Client: The target is the bacterial ribonuclease P protein component, with this sequence: MLKLHSEFQRVYQRGKNAHSTSIALFYLPLAGEKKVGYTASKKVGNAVVRNRCKRRLRALFDEFSPSVQDGWYVFVAKKGLFDNPFDTVRRDCKYVLKRTGAMAGVSDDKNLLS

The starting minibinder is: SIFERIFEELADEDEYIGAVVTSALSKAEGFEELSEEEVERILRRAFKRLDVEVSDKMFEIIVKLVMKMMRENQ

Here is the predicted structure of the unmutated complex.
């Protein structure tokens, strides 16, 4: 888990980023480490709603964690995380993982279909 | 660093805004010498790309904050 403000800053400043309506991701490739932090946009809602969205992000990343590269991850819950159907949220999560390179050589490849 | 201080000022408003602004500015070439107009262009591009919606007034406040902190940092 990312714990320190300086760790989050390192990811924001040096990492790649991508977004969808549900999720934004900042990803810093680092060999030998897999650390993750969760935050939420203020536009998502009050503290209760934001904490629930963070819990959903945690569950989503646990699902994809075996399939992603080492590094530091900061997931940001956006309004769509709360509003969208879960299948859309899961698709958005996979999209941002691929777009930032955390899921290199993956899922949208024709090999996935074989 | 100046980017950590910029983040701290913006995170009270919204951590995502802080993340987007610091990410964009930390990657800008010659950050310390950017004009206000150049900062505006960088942030408008970043906000559009990462879907940050703020009022025109809030955007102006953010740009002025960045310029103030650049001047204080020397």
């Amino acid at each position: 888990m990312l714990k320190l403000h300086s760790e989050f800053q390192r990811v924001y400043q040096r990492g790649k980023n991508a977004h969808s309506t549900s999720i934004a991701l900042f990803y810093l490739p680092l060999a030998g480490e897999k650390k993750v932090g969760y935050t939420a946009s203020k536009k998502v809602g009050n503290a209760v709603v934001r904490n629930r969205c963070k819990r959903r992000l945690r569950a989503l990343f646990d699902e994809f964690s075996p399939s992603v590269q080492d590094g530091w991850y900061v997931f940001v819950a956006k309004k769509g995380l709360f509003d969208n159907p879960f299948d859309t949220v899961r698709r958005d999560c996979k999209y941002v993982l691929k777009r930032t390179g955390a899921m290199a050589g993956v899922s949208d490849d024709k090999n996935l279909l074989s | 660093s100046i980017f950590e201080r910029i983040f701290e000022e913006l995170a009270d408003e919204d951590e995502y805004i802080g993340a987007v602004v610091t990410s964009a500015l930390s990657k800008a070439e010659g950050f310390e010498e950017l004009s206000e107009e150049e900062v505006e262009r960088i942030l408008r591009r970043a906000f559009k790309r990462l879907d940050v919606e703020v009022s025109d007034k809030m955007f102006e406040i953010i740009v002025k904050l960045v310029m103030k902190m650049m001047r204080e940092n020397q």

Consultant: Every structure here is a computed model, and every binding outcome is a prediction rather than a measurement.

Client: What happens with F7M, Y16Q and K27D in the binder?

Consultant: Predicted binding is far weaker. Originally, F7 in helix 1 rests against target Q9 and Y12. In helix 2, Y16 covers target A24, F26, S41 and V76, while K27 hydrogen-bonds to the target's G15 backbone. The mutant cannot be placed reliably. Losing aromatic packing may hurt, but no single swap can be blamed.

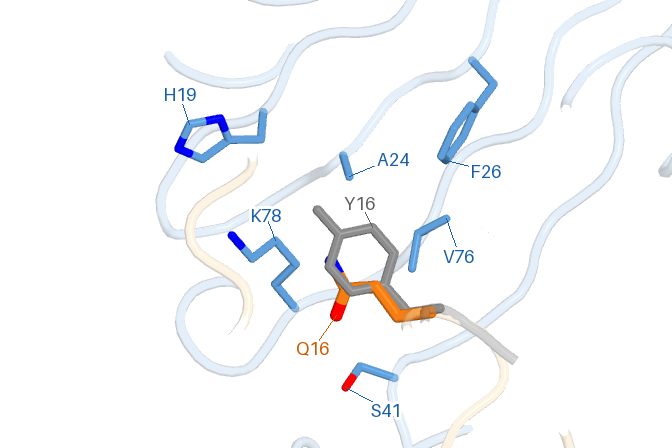
Y16Q overlaid on the earlier pose, with the old side chain gray, the new orange, and target H19, A24, F26, S41, V76 and K78 blue. Throughout, dashed lines are the polar contacts of just the one model drawn; the text goes by what most predictions agree on, which may be fewer bonds.

Client: Back on the starting design, what about F3N?

Consultant: It is predicted to impair binding. F3 in helix 1 lies against target Q13, whereas asparagine only grazes Q9 and Q13. The smaller, polar side chain probably cannot replace the ring's broad surface.

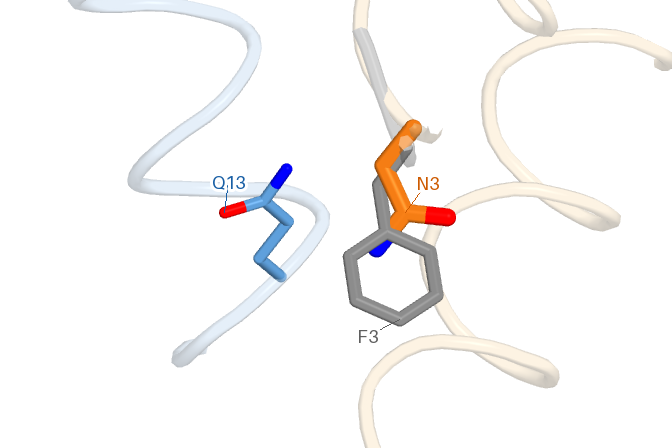
F3N beside target Q13.

Client: And E4R, Y16W and E53D together?

Consultant: The predicted effect is negative. R4 in helix 1 keeps target Q9 and adds H5, but W16 trades target S41 and V76 for H19. In a binder loop, D53 loses the backbone hydrogen bond to target K43, and D51 loses its salt bridge to target K78. These losses plausibly outweigh the gains.

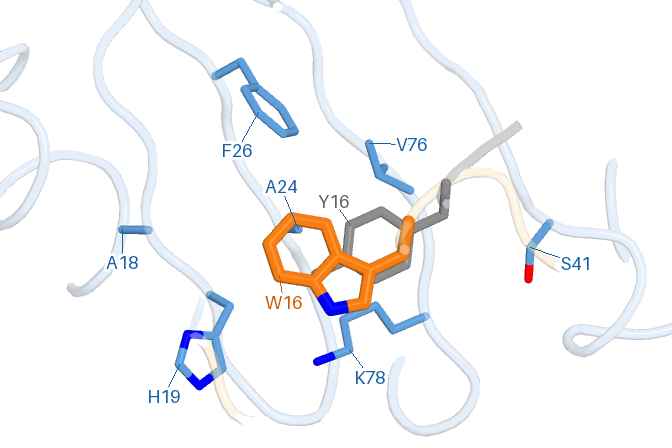
Y16W with target A18, H19, A24, F26, S41, V76 and K78.

Client: What does T22W do?

Consultant: It is predicted to impair binding severely. T22 in helix 2 only brushes target Q9 and Y12, and the mutant has no dependable placement. Tryptophan may simply be too bulky for that space.

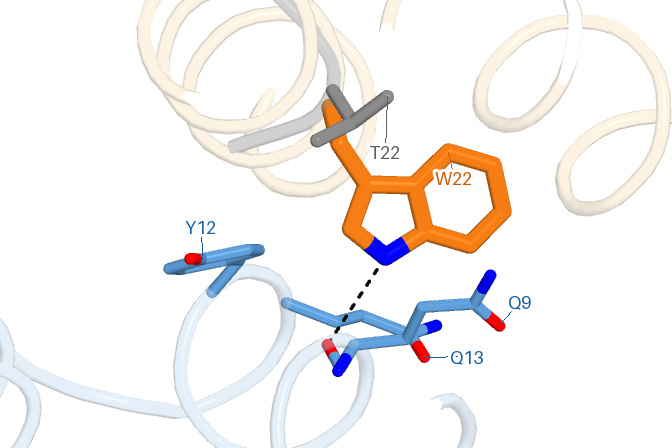
T22W near target Q9, Y12 and Q13.

Client: How does E13L fare?

Consultant: Predicted binding is essentially unchanged, so the starting design stays. Both side chains at this helix 1 position hardly reach target K42, which suggests leucine has little to bury itself against.

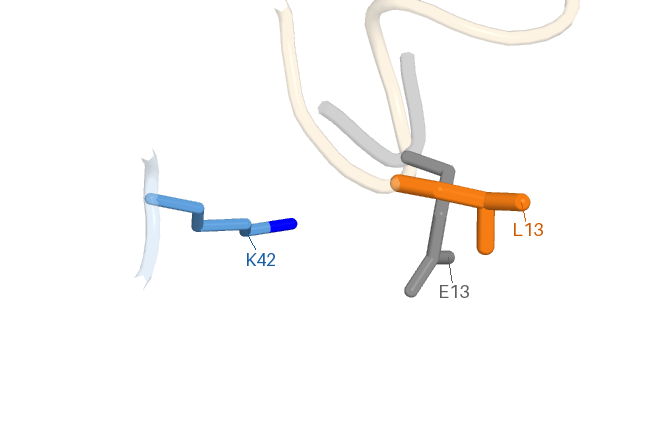
E13L near target K42.

Client: What about Y16W alone?

Consultant: Predicted binding is weaker. Tryptophan touches the same target residues as tyrosine, yet binder S23 loses its hydrogen bond to target N17, and the D51 salt bridge disappears again. Although binder E53 now pairs with target K43, the larger ring seems to disturb the surrounding fit.

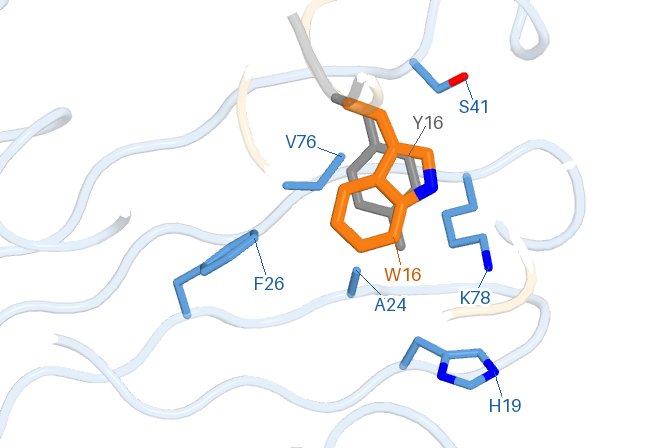
Y16W among target H19, A24, F26, S41, V76 and K78.

Client: And F7L?

Consultant: This swap is predicted to impair binding. Leucine retains target Q9 and Y12 and adds H5, so the contacts alone don't explain it. A flat aromatic ring may suit target Y12 better than a branched chain.

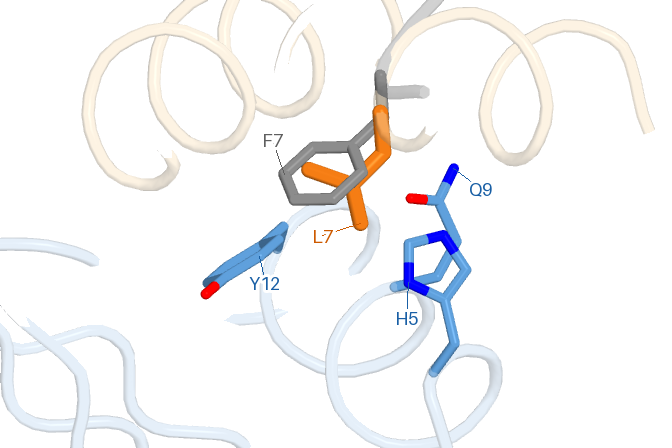
F7L with target H5, Q9 and Y12.

Client: What comes of E8R, E15D and L50M?

Consultant: The predicted effect is positive, making this the best design so far. Position 8 in helix 1 has no lasting target contact either way. D15 in helix 2 keeps the hydrogen bond to target T39, and M50 in helix 3 still meets target N17 and H19. Binder Y16 additionally reaches target K78. Flexible methionine might settle better, but no swap is isolated.

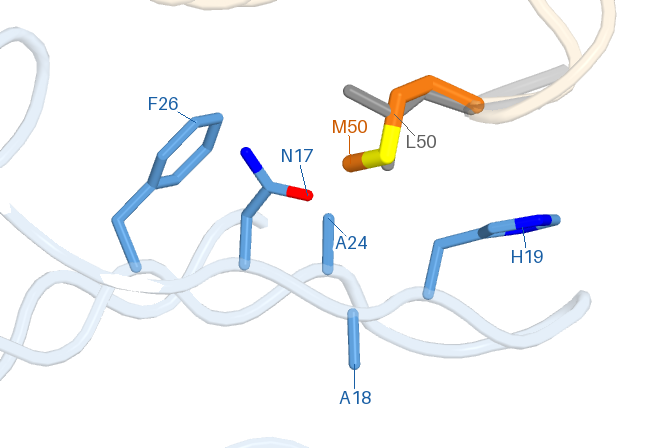
L50M with target N17, A18, H19, A24 and F26.

Client: On that design, what about E13S, D51N and E53K?

Consultant: Predicted binding weakens. Neutral N51 touches target H19 instead of forming the salt bridge to K78, while S13 and K53 lose marginal contacts with target K42 and K43, respectively. Binder D14 also loses its hydrogen bond to the K42 backbone. Removing negative charge near these lysines is a likely cost.

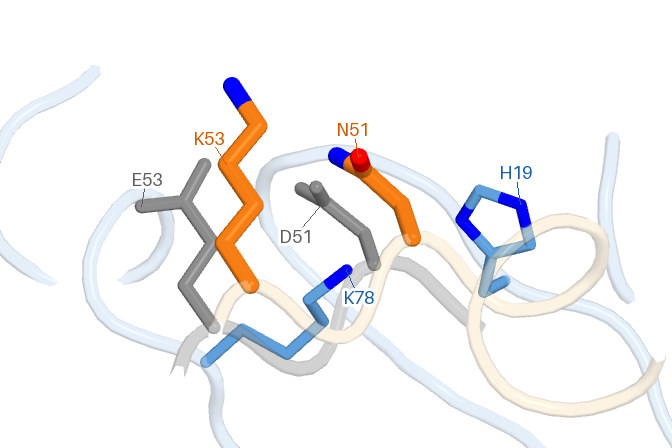
D51N and E53K with target H19 and K78.

Client: What does S26A do?

Consultant: It is predicted to improve binding and is carried forward. Alanine in helix 2 gives up serine's hydrogen bond to the target's Q13 backbone but stays against that residue, and binder T22 joins it. Alanine favors helices and is easier to bury, which may more than repay the lost bond.

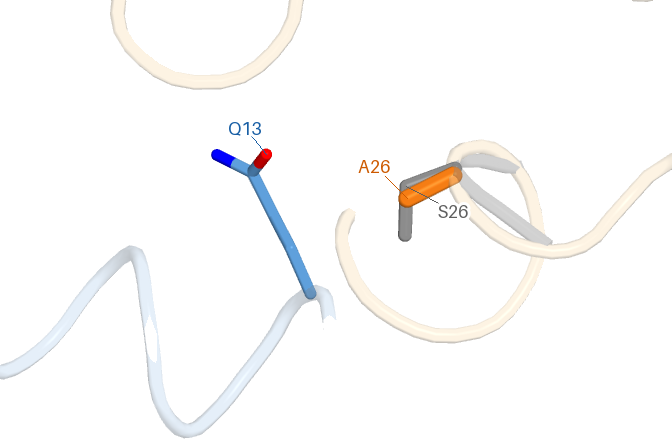
S26A beside target Q13.

Client: How about F3Y, D14Q and R49I?

Consultant: The predicted effect is strongly negative. Y3 only skims target Q9 and Q13. In the loop before helix 2, Q14 loses aspartate's hydrogen bonds to target S41 and the K42 backbone. I49 in helix 3 keeps its backbone bond to target H19 but loses arginine's bonds to N17. Any of these losses could contribute.

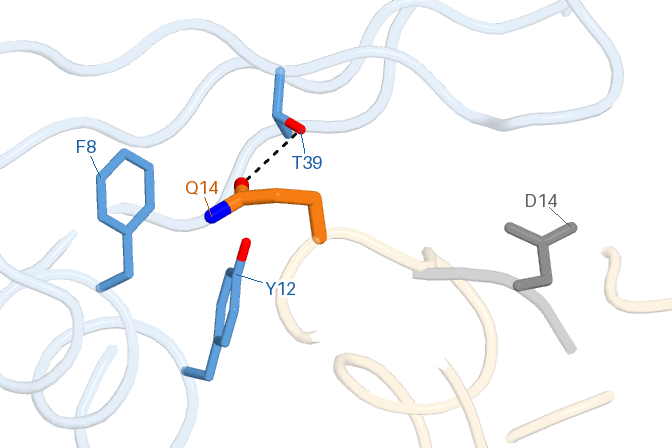
D14Q with target F8, Y12 and T39, the old binder overlaid on the new pose.

Client: And G18E?

Consultant: Binding is predicted to be weaker. Glycine in helix 2 makes no lasting target contact, while glutamate hydrogen-bonds to target H5 and Q9. However, binder E4 leaves Q9, and R49 loses its bond to the target's N17 backbone. The new bonds apparently come at the expense of the existing fit.

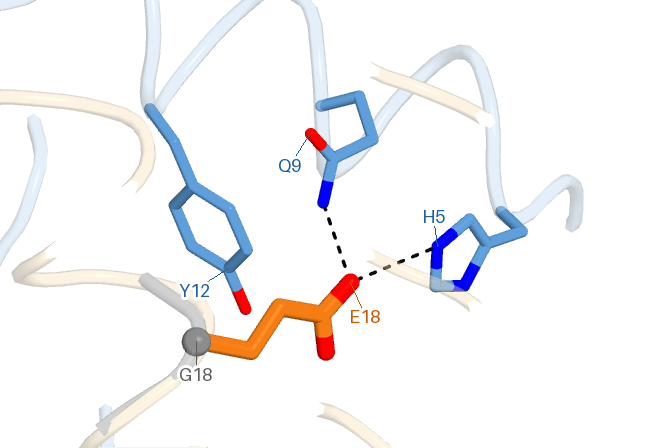
G18E with target H5, Q9 and Y12.

Client: What about A19I, V20F and M50F?

Consultant: Together they are predicted to impair binding greatly. In helix 2, I19 keeps target Y12 and F26, and F20 presses against target A24 and F26, where valine only grazes F26. F50 retains target N17 and H19. Elsewhere, binder D12 and D14 lose hydrogen bonds to target K42, so the added bulk may lever that region away.

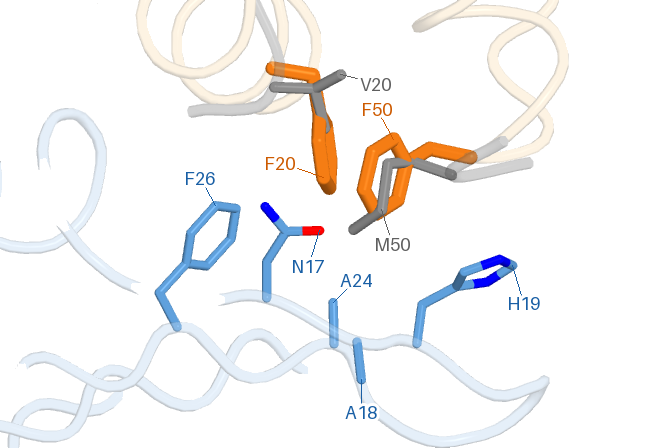
M50F and V20F with target N17, A18, H19, A24 and F26.

Client: How do E4N, D15P and T22V fare?

Consultant: Predicted binding is stronger, and this mutant becomes the best design so far. N4 keeps target Q9 and adds a hydrogen bond to Q13. P15 exchanges the bond to target T39 for packing against K42, which binder D14 now also leans on. V22 stays against target Q13. Proline may steady the start of helix 2, and valine avoids burying a hydroxyl, but their separate contributions are unknown.

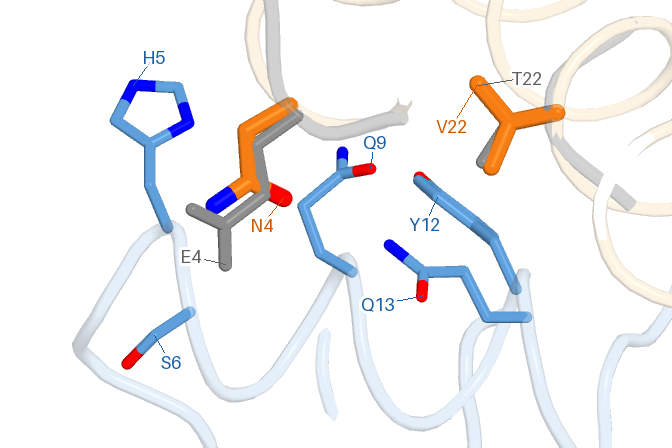
E4N and T22V with target H5, S6, Q9, Y12 and Q13.

Client: From there, what does D14E do?

Consultant: Its predicted effect is negative. Glutamate preserves the hydrogen bonds to target S41 and the K42 backbone, but no longer nestles against K42, and binder Y16 leaves S41. The charge is unchanged, so extra length is the probable cause.

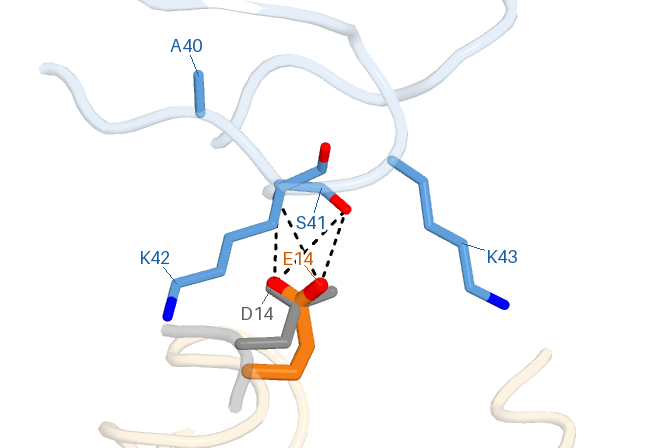
D14E with target A40, S41, K42 and K43.

Client: And E13K, D14E and A26M together?

Consultant: Predicted binding is much weaker. The swapped positions keep their contacts: K13 faintly with target K42, E14 with S41 and K42, and M26 with Q13. Binder Y16, however, loses target S41 and K78. Longer side chains and positive charge near K42 may compound the cost of D14E.

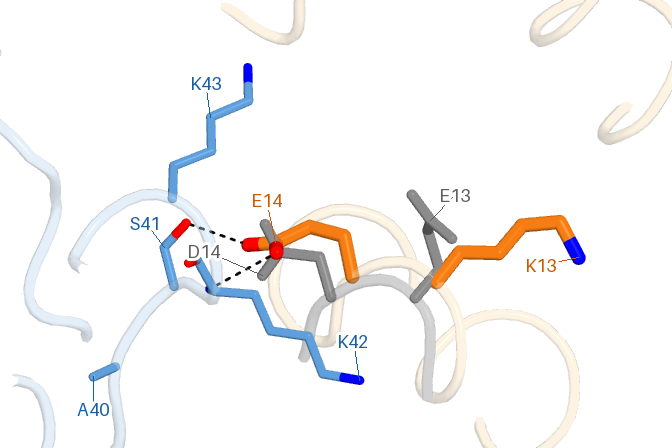
D14E and E13K with target A40, S41, K42 and K43.

Client: Which design is best overall?

Consultant: The one carrying E4N, E8R, E15P, T22V, S26A and L50M relative to the start. Its predicted binding is far stronger, and its interface is modeled with confidence.

Its sequence is: SIFNRIFRELADEDPYIGAVVVSALAKAEGFEELSEEEVERILRRAFKRMDVEVSDKMFEIIVKLVMKMMRENQ

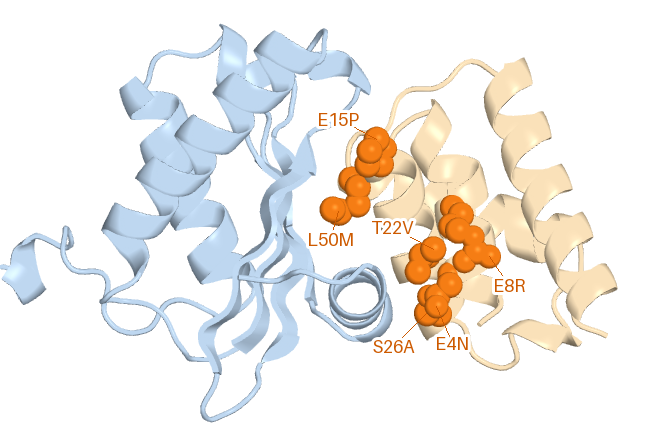
The final complex, with the target pale blue, the binder pale orange and side chains that differ from the start as orange spheres.

Client: So what does this target want from a binder?

Consultant: The predictions favor aromatic rings of fitting size: binder F3 against target Q13, F7 against target Q9 and Y12, and Y16 on the hydrophobic strand patch of target A24, F26 and V76. They also favor short acidic side chains, with D14 at target S41 and K42, and D51 at target K78. Binder S23, K27 and R49 supply hydrogen bonds along the target's Y12 to H19 stretch, with M50 packed alongside, though their individual value is untested.

Compact side chains appear to suit helix 2, most clearly A26, and also P15 and V22 in combination with N4. The predictions argue against bulk at binder position 22 or jointly at 19, 20 and 50, tryptophan at 16, glutamate at 14 or 18, and stripping several acidic residues near the target's lysines. Extra contacts are not expected to help if they unsettle the existing fit.